# Mutating a nanobody against a Rap1a immunity protein domain

The target was a Rap1a immunity protein domain-containing protein from Gammaproteobacteria.

Target sequence: MRVCLLGFLMFALPLQAQETPQVLGYGVRSCEHYNDVFEGWENGQAEQIAEYLHYRDWLTGLVTGLSLATATDVLKGVEVKGAMRRIQVYCDEHPTDDFFTATMDLIRILSGLK

Starting nanobody, numbered sequentially along the chain: EVQLVESGGGLVQPGGSLRLSCAASGFTIIGYIMGWFRQAPGQEREFVALISPGGDFTDYEDSAKGRFTISRDNAKNTVYLQMNSLKPEDTGVYFCAAIRYDDYTGRTTVYWGQGTQVTVSS

The two are predicted to dock like this:
């Protein structure tokens, strides 16, 4: 009389689903790349104008979403063009950071203002 | 065949006005940034004005602010530059440009027109 012991081997738990939201789009681009694009846009170079506007659109989308979610103006009345320049200043000092990190640093600074 | 054709240039006195037109054929300007650039003899082509694909954002070089207005009519496949209070330093060949960045290729496409001469002289 053969008894088949079907032992359930301890299996490794399945791959965990990612719960942390990922940054998408132009927010993942480096500060170094943003600095190059910003310089080209300031100098009126056609090649950089399109990418500058992609960064701007990404920023305005994020700001709209965060402001609606928090019921506050996260830019504290700073104009988008001014925010883009402040982010450029941050990126000069942090060339390996991404555009998302630079944007969130600006928002953090502005949230400390009353 | 892709073409941008500028028109409306000419000779005008200081303080005068011109309206430049840029008609596109062989493609639609929908989805393109449209811009105007100017080139004086012996100089590099300089940015003058841009308008976003949706028409909701415009920008101008410093001396053009308050004097020039860029607009687009997607139904007519045409972009305009209204130039008021013209000065001698506005003299040059004005080029229309259609600009688009392609995320798949990582390249920027720029189509250029042939240019139209603007001369501001007394």
């Amino acid at each position: 009389m053969r008894v088949c012991l079907l032992g359930f081997l301890m299996f490794a738990l399945p791959l965990q689903a990612q719960e942390t939201p990922q940054v998408l789009g132009y927010g993942v681009r480096s500060c170094e790349h943003y600095n190059d694009v910003f310089e080209g846009w300031e100098n009126g170079q056609a090649e950089q104008i399109a990418e500058y506007l992609h960064y701007r659109d990404w920023l305005t989308g994020l700001v709209t979403g965060l402001s609606l979610a928090t019921a506050t103006d996260v830019l504290k009345g700073v104009e988008v063009k001014g925010a883009m320049r402040r982010i450029q200043v941050y990126c000069d000092e942090h060339p390996t950071d991404d555009f998302f990190t630079a944007t969130m640093d600006l928002i953090r600074i502005l949230s400390g203002l009353k | 065949e892709v073409q941008l054709v500028e028109s409306g240039g000419g000779l005008v006195q200081p303080g005068g006005s011109l309206r430049l037109s840029c008609a596109a054929s062989g493609f639609t300007i929908i989805g393109y940034i449209m811009g105007w650039f100017r080139q004086a003899p012996g100089q590099e082509r300089e940015f003058v004005a841009l308008i976003s694909p949706g028409g909701d954002f415009t920008d101008y070089e410093d001396s053009a602010k308050g004097r020039f207005t860029i607009s687009r009519d997607n139904a007519k496949n045409t972009v305009y530059l209204q130039m008021n209070s013209l000065k001698p330093e506005d003299t040059g060949v004005y080029f229309c440009a259609a600009i688009r960045y392609d995320d798949y290729t990582g390249r920027t496409t720029v189509y250029w027109g042939q240019g139209t001469q603007v001369t501001v002289s007394s």

Nothing was measured experimentally; the structures and binding effects are all computational predictions.

1. L50→V and F57→P in CDR2 were predicted to reduce affinity compared with the starting design, the initial reference. L50 had rested against target I49, and F57 against target L53 and R56. Valine has less reach, and proline removes the aromatic ring while constraining the backbone, so lost packing is a likely cause, although the mutant could not be placed reliably on the target.

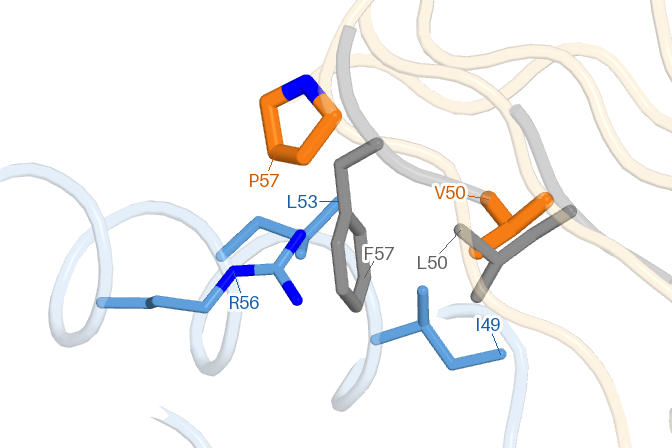
L50→V and F57→P near target I49, L53 and R56, with old side chains gray, new ones orange and target residues blue. Each close-up shows one of several predicted models, with close polar atoms joined by dashes; the text follows the consensus of the predictions, so the two can differ.

2. On prediction, F57→E and I99→Y would make binding much weaker. No dependable complex emerged. Glutamate might have paired with target R56, but is a poor substitute for a ring lying on target L53. In CDR3, tyrosine may have been too large for the place I99 occupied against target A46.

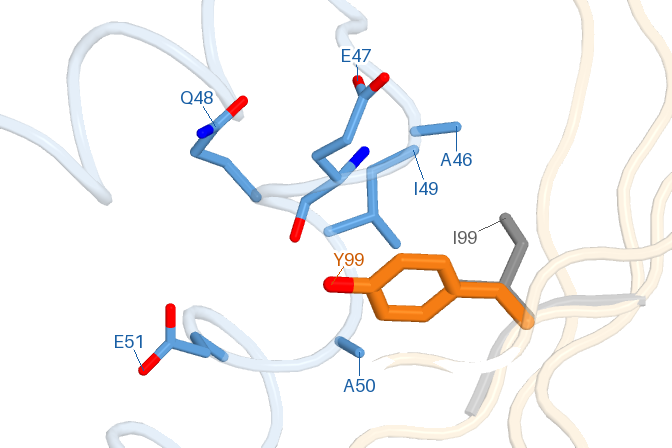
I99→Y laid onto the reference pose, beside target residues A46 through E51.

3. With D56→G, D103→Y and Y104→D, the modelled interface was much less stable. Neither D56 nor Y104 had engaged the target consistently, and D103 had only grazed target Y26 and R29. The mutant's position was uncertain, and the old contacts do not explain so large a loss.

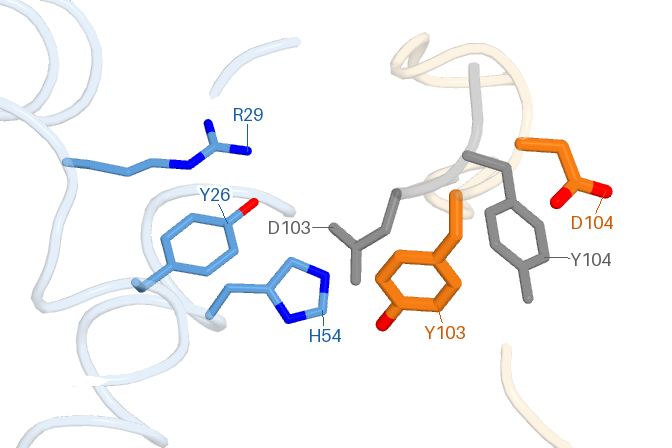
D103→Y and Y104→D laid onto the reference pose, near target Y26, R29 and H54.

4. For this binder, I33→L, F57→L and I99→M greatly hindered predicted binding. I33 in CDR1 had covered target I49, A50 and L53, with F57 and I99 on the same helical stretch. All three replacements were hydrophobic, yet no convincing binding mode remained, which suggests that this surface is sensitive to side-chain shape.

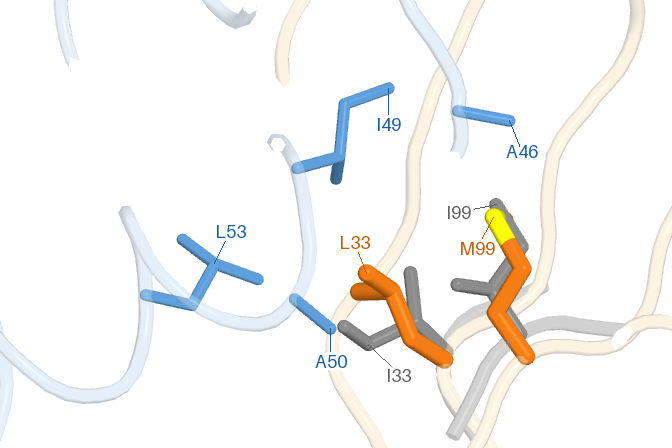
I33→L and I99→M laid onto the reference pose, with target A46, I49, A50 and L53.

5. S52→T and Y101→H were predicted to enhance affinity greatly over the reference. Y101 had spread across target Y26, A50, E51 and H54 and hydrogen-bonded to target R29; the smaller histidine leaned only on E51. T52 brushed target L53, where serine had made no lasting contact. Binder I99 gained target I49, while binder T108 lost its hydrogen bond to the backbone of target E47. Binder D103 now hydrogen-bonded to target Y26 and formed a salt bridge with target R29, despite approaching the like charge of E51. Histidine may have let CDR3 settle better, but the two mutations were not separated. Both were carried into the new reference.

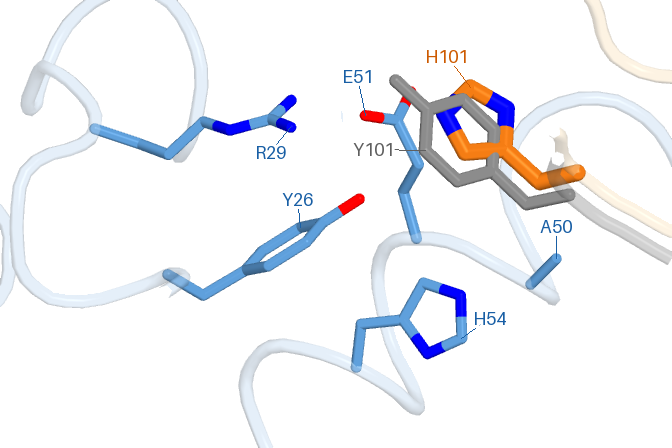
Y101→H among target Y26, R29, A50, E51 and H54.

6. By the calculation, D59→W and I99→A would make binding far weaker. Tryptophan cannot reproduce the salt bridge from D59 to target K81, and alanine lacks most of the side chain that had met target A46 and I49. Either loss could have mattered; there was no trustworthy model of the new contacts.

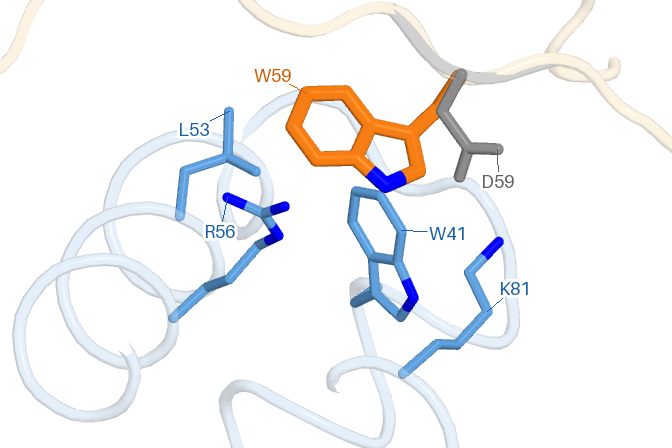
D59→W laid onto the reference pose, near target W41, L53, R56 and K81.

7. After H101→D and D103→L, the interface was predicted to be less stable. D101 hydrogen-bonded to target H54 but put a negative charge beside target E51, where histidine had packed. L103 kept none of the aspartate's hold on target Y26 and R29. Repulsion and lost polar contacts probably outweighed the new bond.

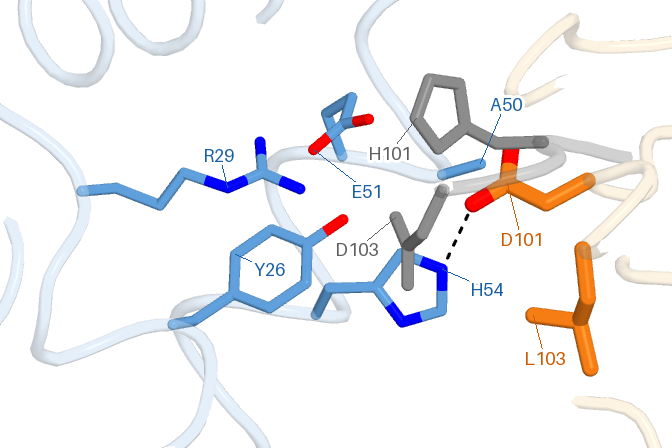
H101→D and D103→L with target Y26, R29, E51 and H54.

8. I33→T with D103→P hindered binding in the model. T33 retained target L53 but let go of I49 and A50. P103 still lay against target Y26, without the hydrogen bond to it or the salt bridge to target R29. Packing alone may be insufficient there, though a polar threonine on a hydrophobic patch could also have cost something.

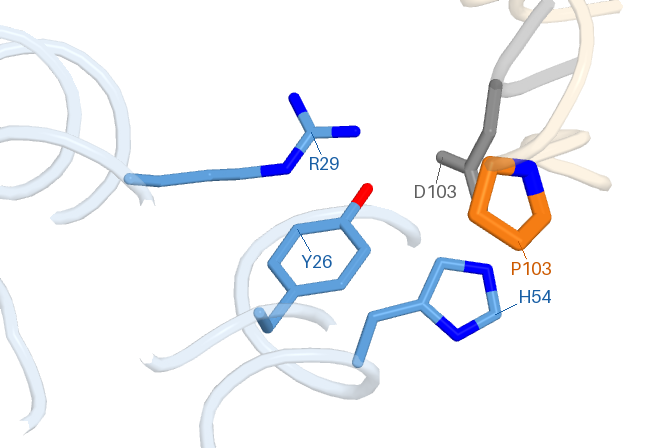
D103→P beside target Y26, R29 and H54.

9. I33→V and Y104→I, compared with the reference, were predicted to enhance affinity. Like threonine before it, V33 kept target L53 and gave up I49 and A50, but it was wholly nonpolar. Position 104 had no persistent target contact before or after. Binder D103 no longer sat close to target E51, so relief of repulsion may have contributed, though neither mutation can be credited alone. This mutant became the reference.

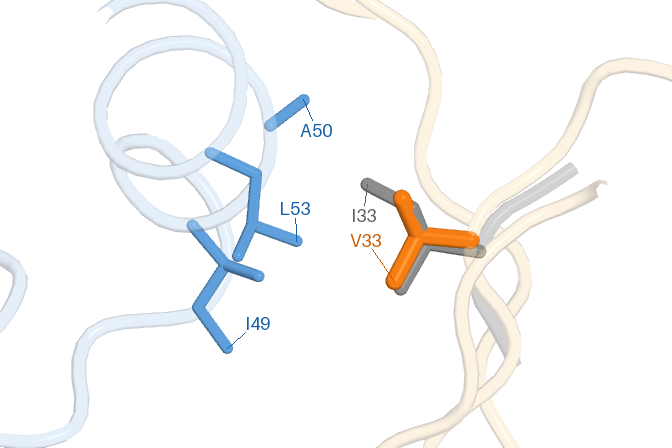
I33→V beside target I49, A50 and L53.

10. R100→G and H101→Y would, on prediction, make binding much weaker. R100 had only skimmed target A50, whereas H101 had by now packed against target E51 and H54 and hydrogen-bonded to E51. The mutant found no well-defined placement. Glycine may have loosened the loop just as it had to accommodate a larger ring.

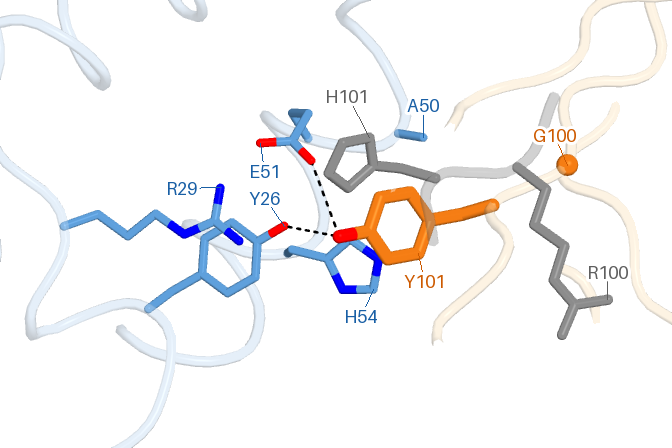
R100→G and H101→Y with target Y26, R29, A50, E51 and H54.

11. With L50→N and D103→Y, the computed interface was less stable. Position 50 traded target W41, its partner in the reference, for target I49. Y103 lay against target Y26 but lost the aspartate's hydrogen bonds to target Y26 and H54 and its salt bridge to R29. Binder V110 also left target A46. New contacts from binder V33 and H101 to target A50, and a hydrogen bond from H101 to Y26, apparently did not compensate.

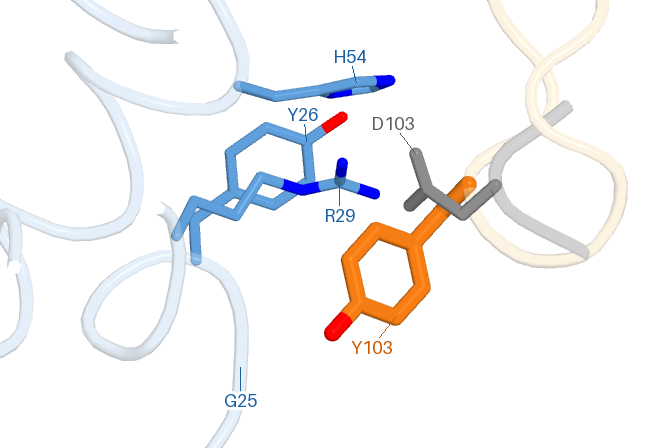
D103→Y near target G25, Y26, R29 and H54.

12. T52→A and H101→D strongly hindered predicted binding, leaving no reliable complex. T52 had made only glancing contact with target L53. The likelier cause was replacing a histidine bonded to target E51 with a carboxylate that would repel it, in keeping with mutant 7.

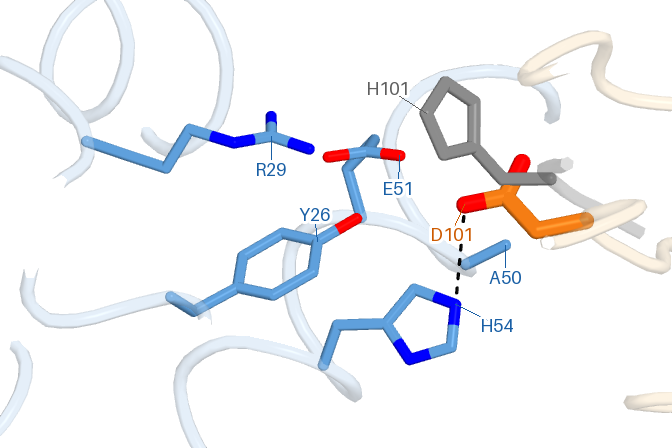
H101→D among target Y26, R29, A50, E51 and H54.

13. D59→N, D103→S and T108→R were predicted to reduce affinity sharply. They removed the charges that had paired with target K81 and R29, and put a long cation where threonine had rested on target E47. Any attraction between arginine and E47 was presumably too little, though the bound arrangement was too uncertain to inspect.

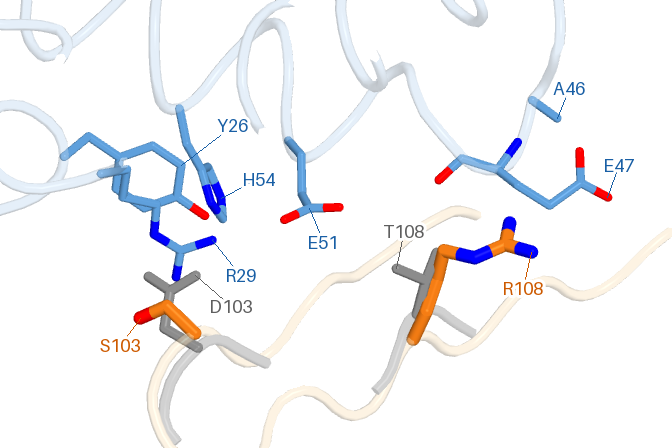
D103→S and T108→R laid onto the reference pose, near target Y26, R29, E47 and H54.

14. By the calculation, I30→S, G31→P and R100→Y would make binding stronger. Positions 30 and 31 made no sustained target contact in either form, and Y100 skimmed target A50 as arginine had. Binder V33 and H101 both gained packing on A50, while H101 lost its hydrogen bond to target E51 and binder D103 its salt bridge to target R29. The benefit was probably indirect, perhaps through loop shape. All three mutations entered the reference.

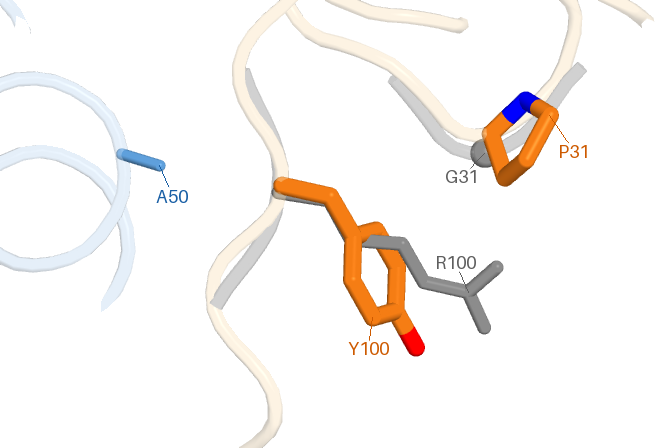
R100→Y and G31→P with target A50.

15. After H101→Y, D103→Y and T108→P, the modelled interface was far less stable. Y101 kept the histidine's packing on target A50, E51 and H54 and added a hydrogen bond to E51, and P108 stayed on target E47. Y103, however, disengaged from target Y26 and H54. That loss is a plausible cause, although packing around target I49 and A50 also shifted.

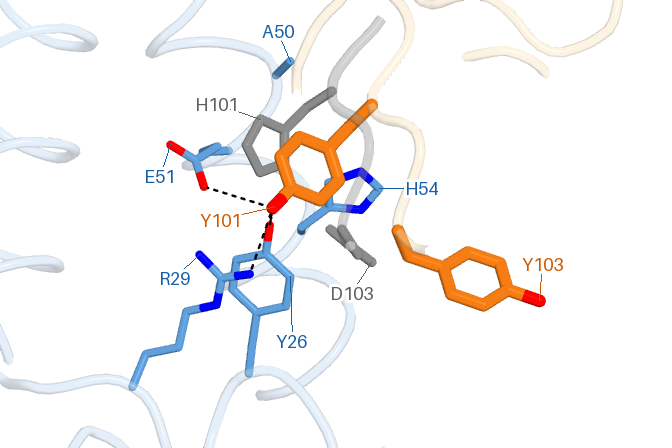
H101→Y and D103→Y with target Y26, R29, A50, E51 and H54.

16. For this binder, H101→Y with D103→G hindered predicted binding. Tyrosine added packing on target Y26 and hydrogen bonds to target R29 and E51, but G103 hardly reached Y26 and R29. The richer contacts at 101 seemingly could not replace the aspartate's hydrogen bonds to target Y26 and H54.

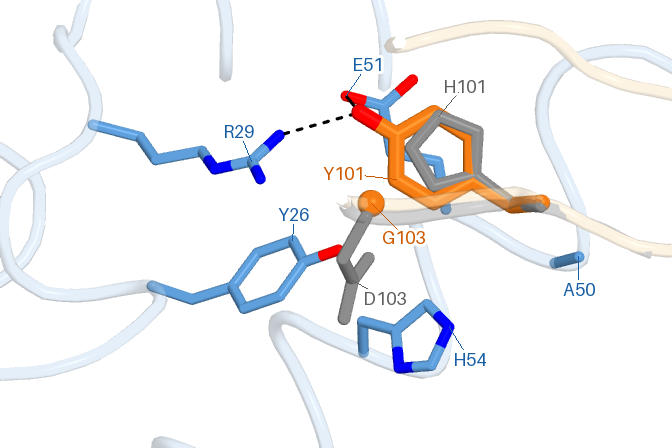
H101→Y and D103→G with target Y26, R29, A50, E51 and H54.

17. V33→I and D103→G were predicted to reduce affinity greatly relative to the reference. Isoleucine regained target I49 while keeping A50 and L53, but glycine had no stable hold on the target. Again, extra packing elsewhere did not appear to offset the loss of D103, and the larger residue at 33 may itself have been unhelpful.

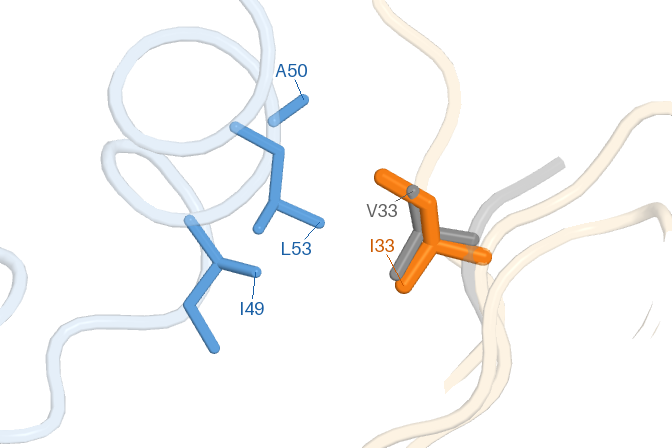
V33→I beside target I49, A50 and L53.

18. On prediction, D103→V, R107→E and T108→S would make binding weaker. V103 packed against target Y26 and H54 and made a backbone hydrogen bond with target R29. S108 stayed on target E47 and bonded to its backbone, binder H101 gained a backbone hydrogen bond with H54, and position 107 remained unengaged. Against these gains, the evident loss was the carboxylate's bonding to Y26 and H54, which may explain the result.

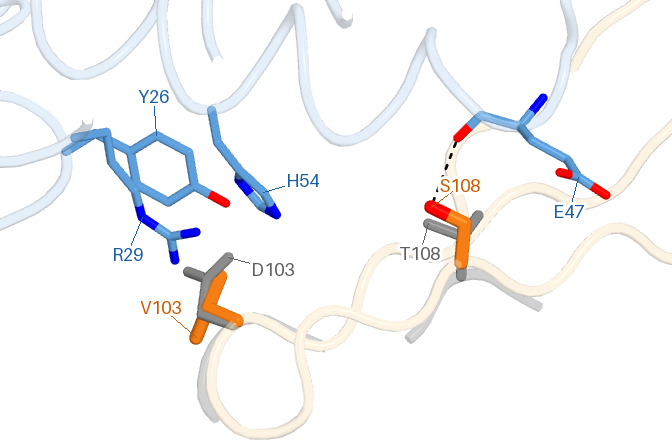
D103→V and T108→S with target Y26, R29, E47 and H54.

19. With V33→Y, H101→E and T108→H, the interface was predicted to be much less stable, and no credible binding mode was found. Tyrosine may have crowded target A50 and L53, where valine had fitted, and glutamate would have faced the like charge of target E51. Histidine also brought more bulk to the contact with target E47.

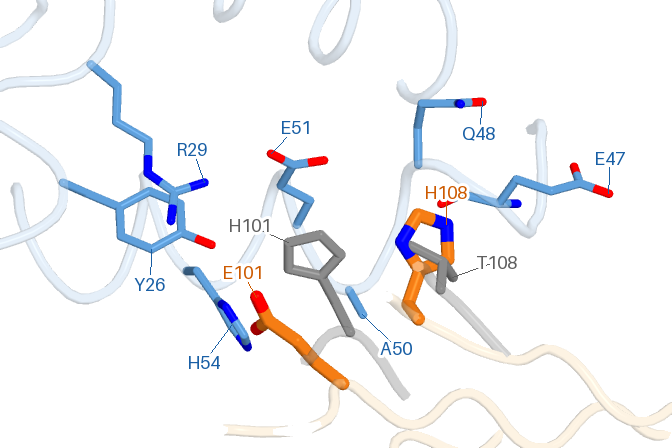
H101→E and T108→H laid onto the reference pose, near target E47, A50, E51 and H54.

The best design was mutant 14, predicted to bind far better than the start. It carried I30→S, G31→P, I33→V, S52→T, R100→Y, Y101→H and Y104→I, and its interface was modelled with confidence.

Final sequence: EVQLVESGGGLVQPGGSLRLSCAASGFTISPYVMGWFRQAPGQEREFVALITPGGDFTDYEDSAKGRFTISRDNAKNTVYLQMNSLKPEDTGVYFCAAIYHDDITGRTTVYWGQGTQVTVSS

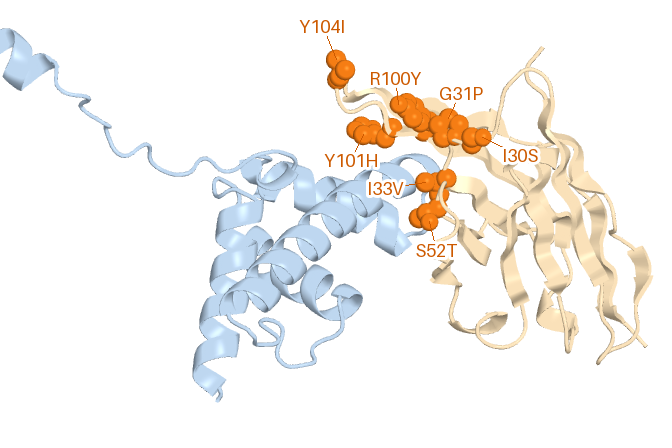
The final complex, with the target pale blue, the binder pale orange and side chains that differ from the start as orange spheres.

The predictions favored a closely fitted hydrophobic surface over the target's helical A46, I49, A50 and L53. In the binder, that meant a compact valine at 33, isoleucine at 99 and an aromatic F57 reaching target L53 and R56, with L50 on target W41. Binder F37, F47, V110 and W112 completed this surface but were never varied.

Around it, they favored binder D59 paired with target K81, a modest T108 on target E47, histidine at 101 against target A50, E51 and H54, and aspartate at 103 hydrogen-bonded to target Y26 and H54. Every mutant that replaced D103 fared worse, although, as throughout, other mutations came with it. The predictions argued against an acid at 101 beside target E51, bulky rings at 33 or 99, and giving up the polar contacts of D59 or D103 in exchange for more packing.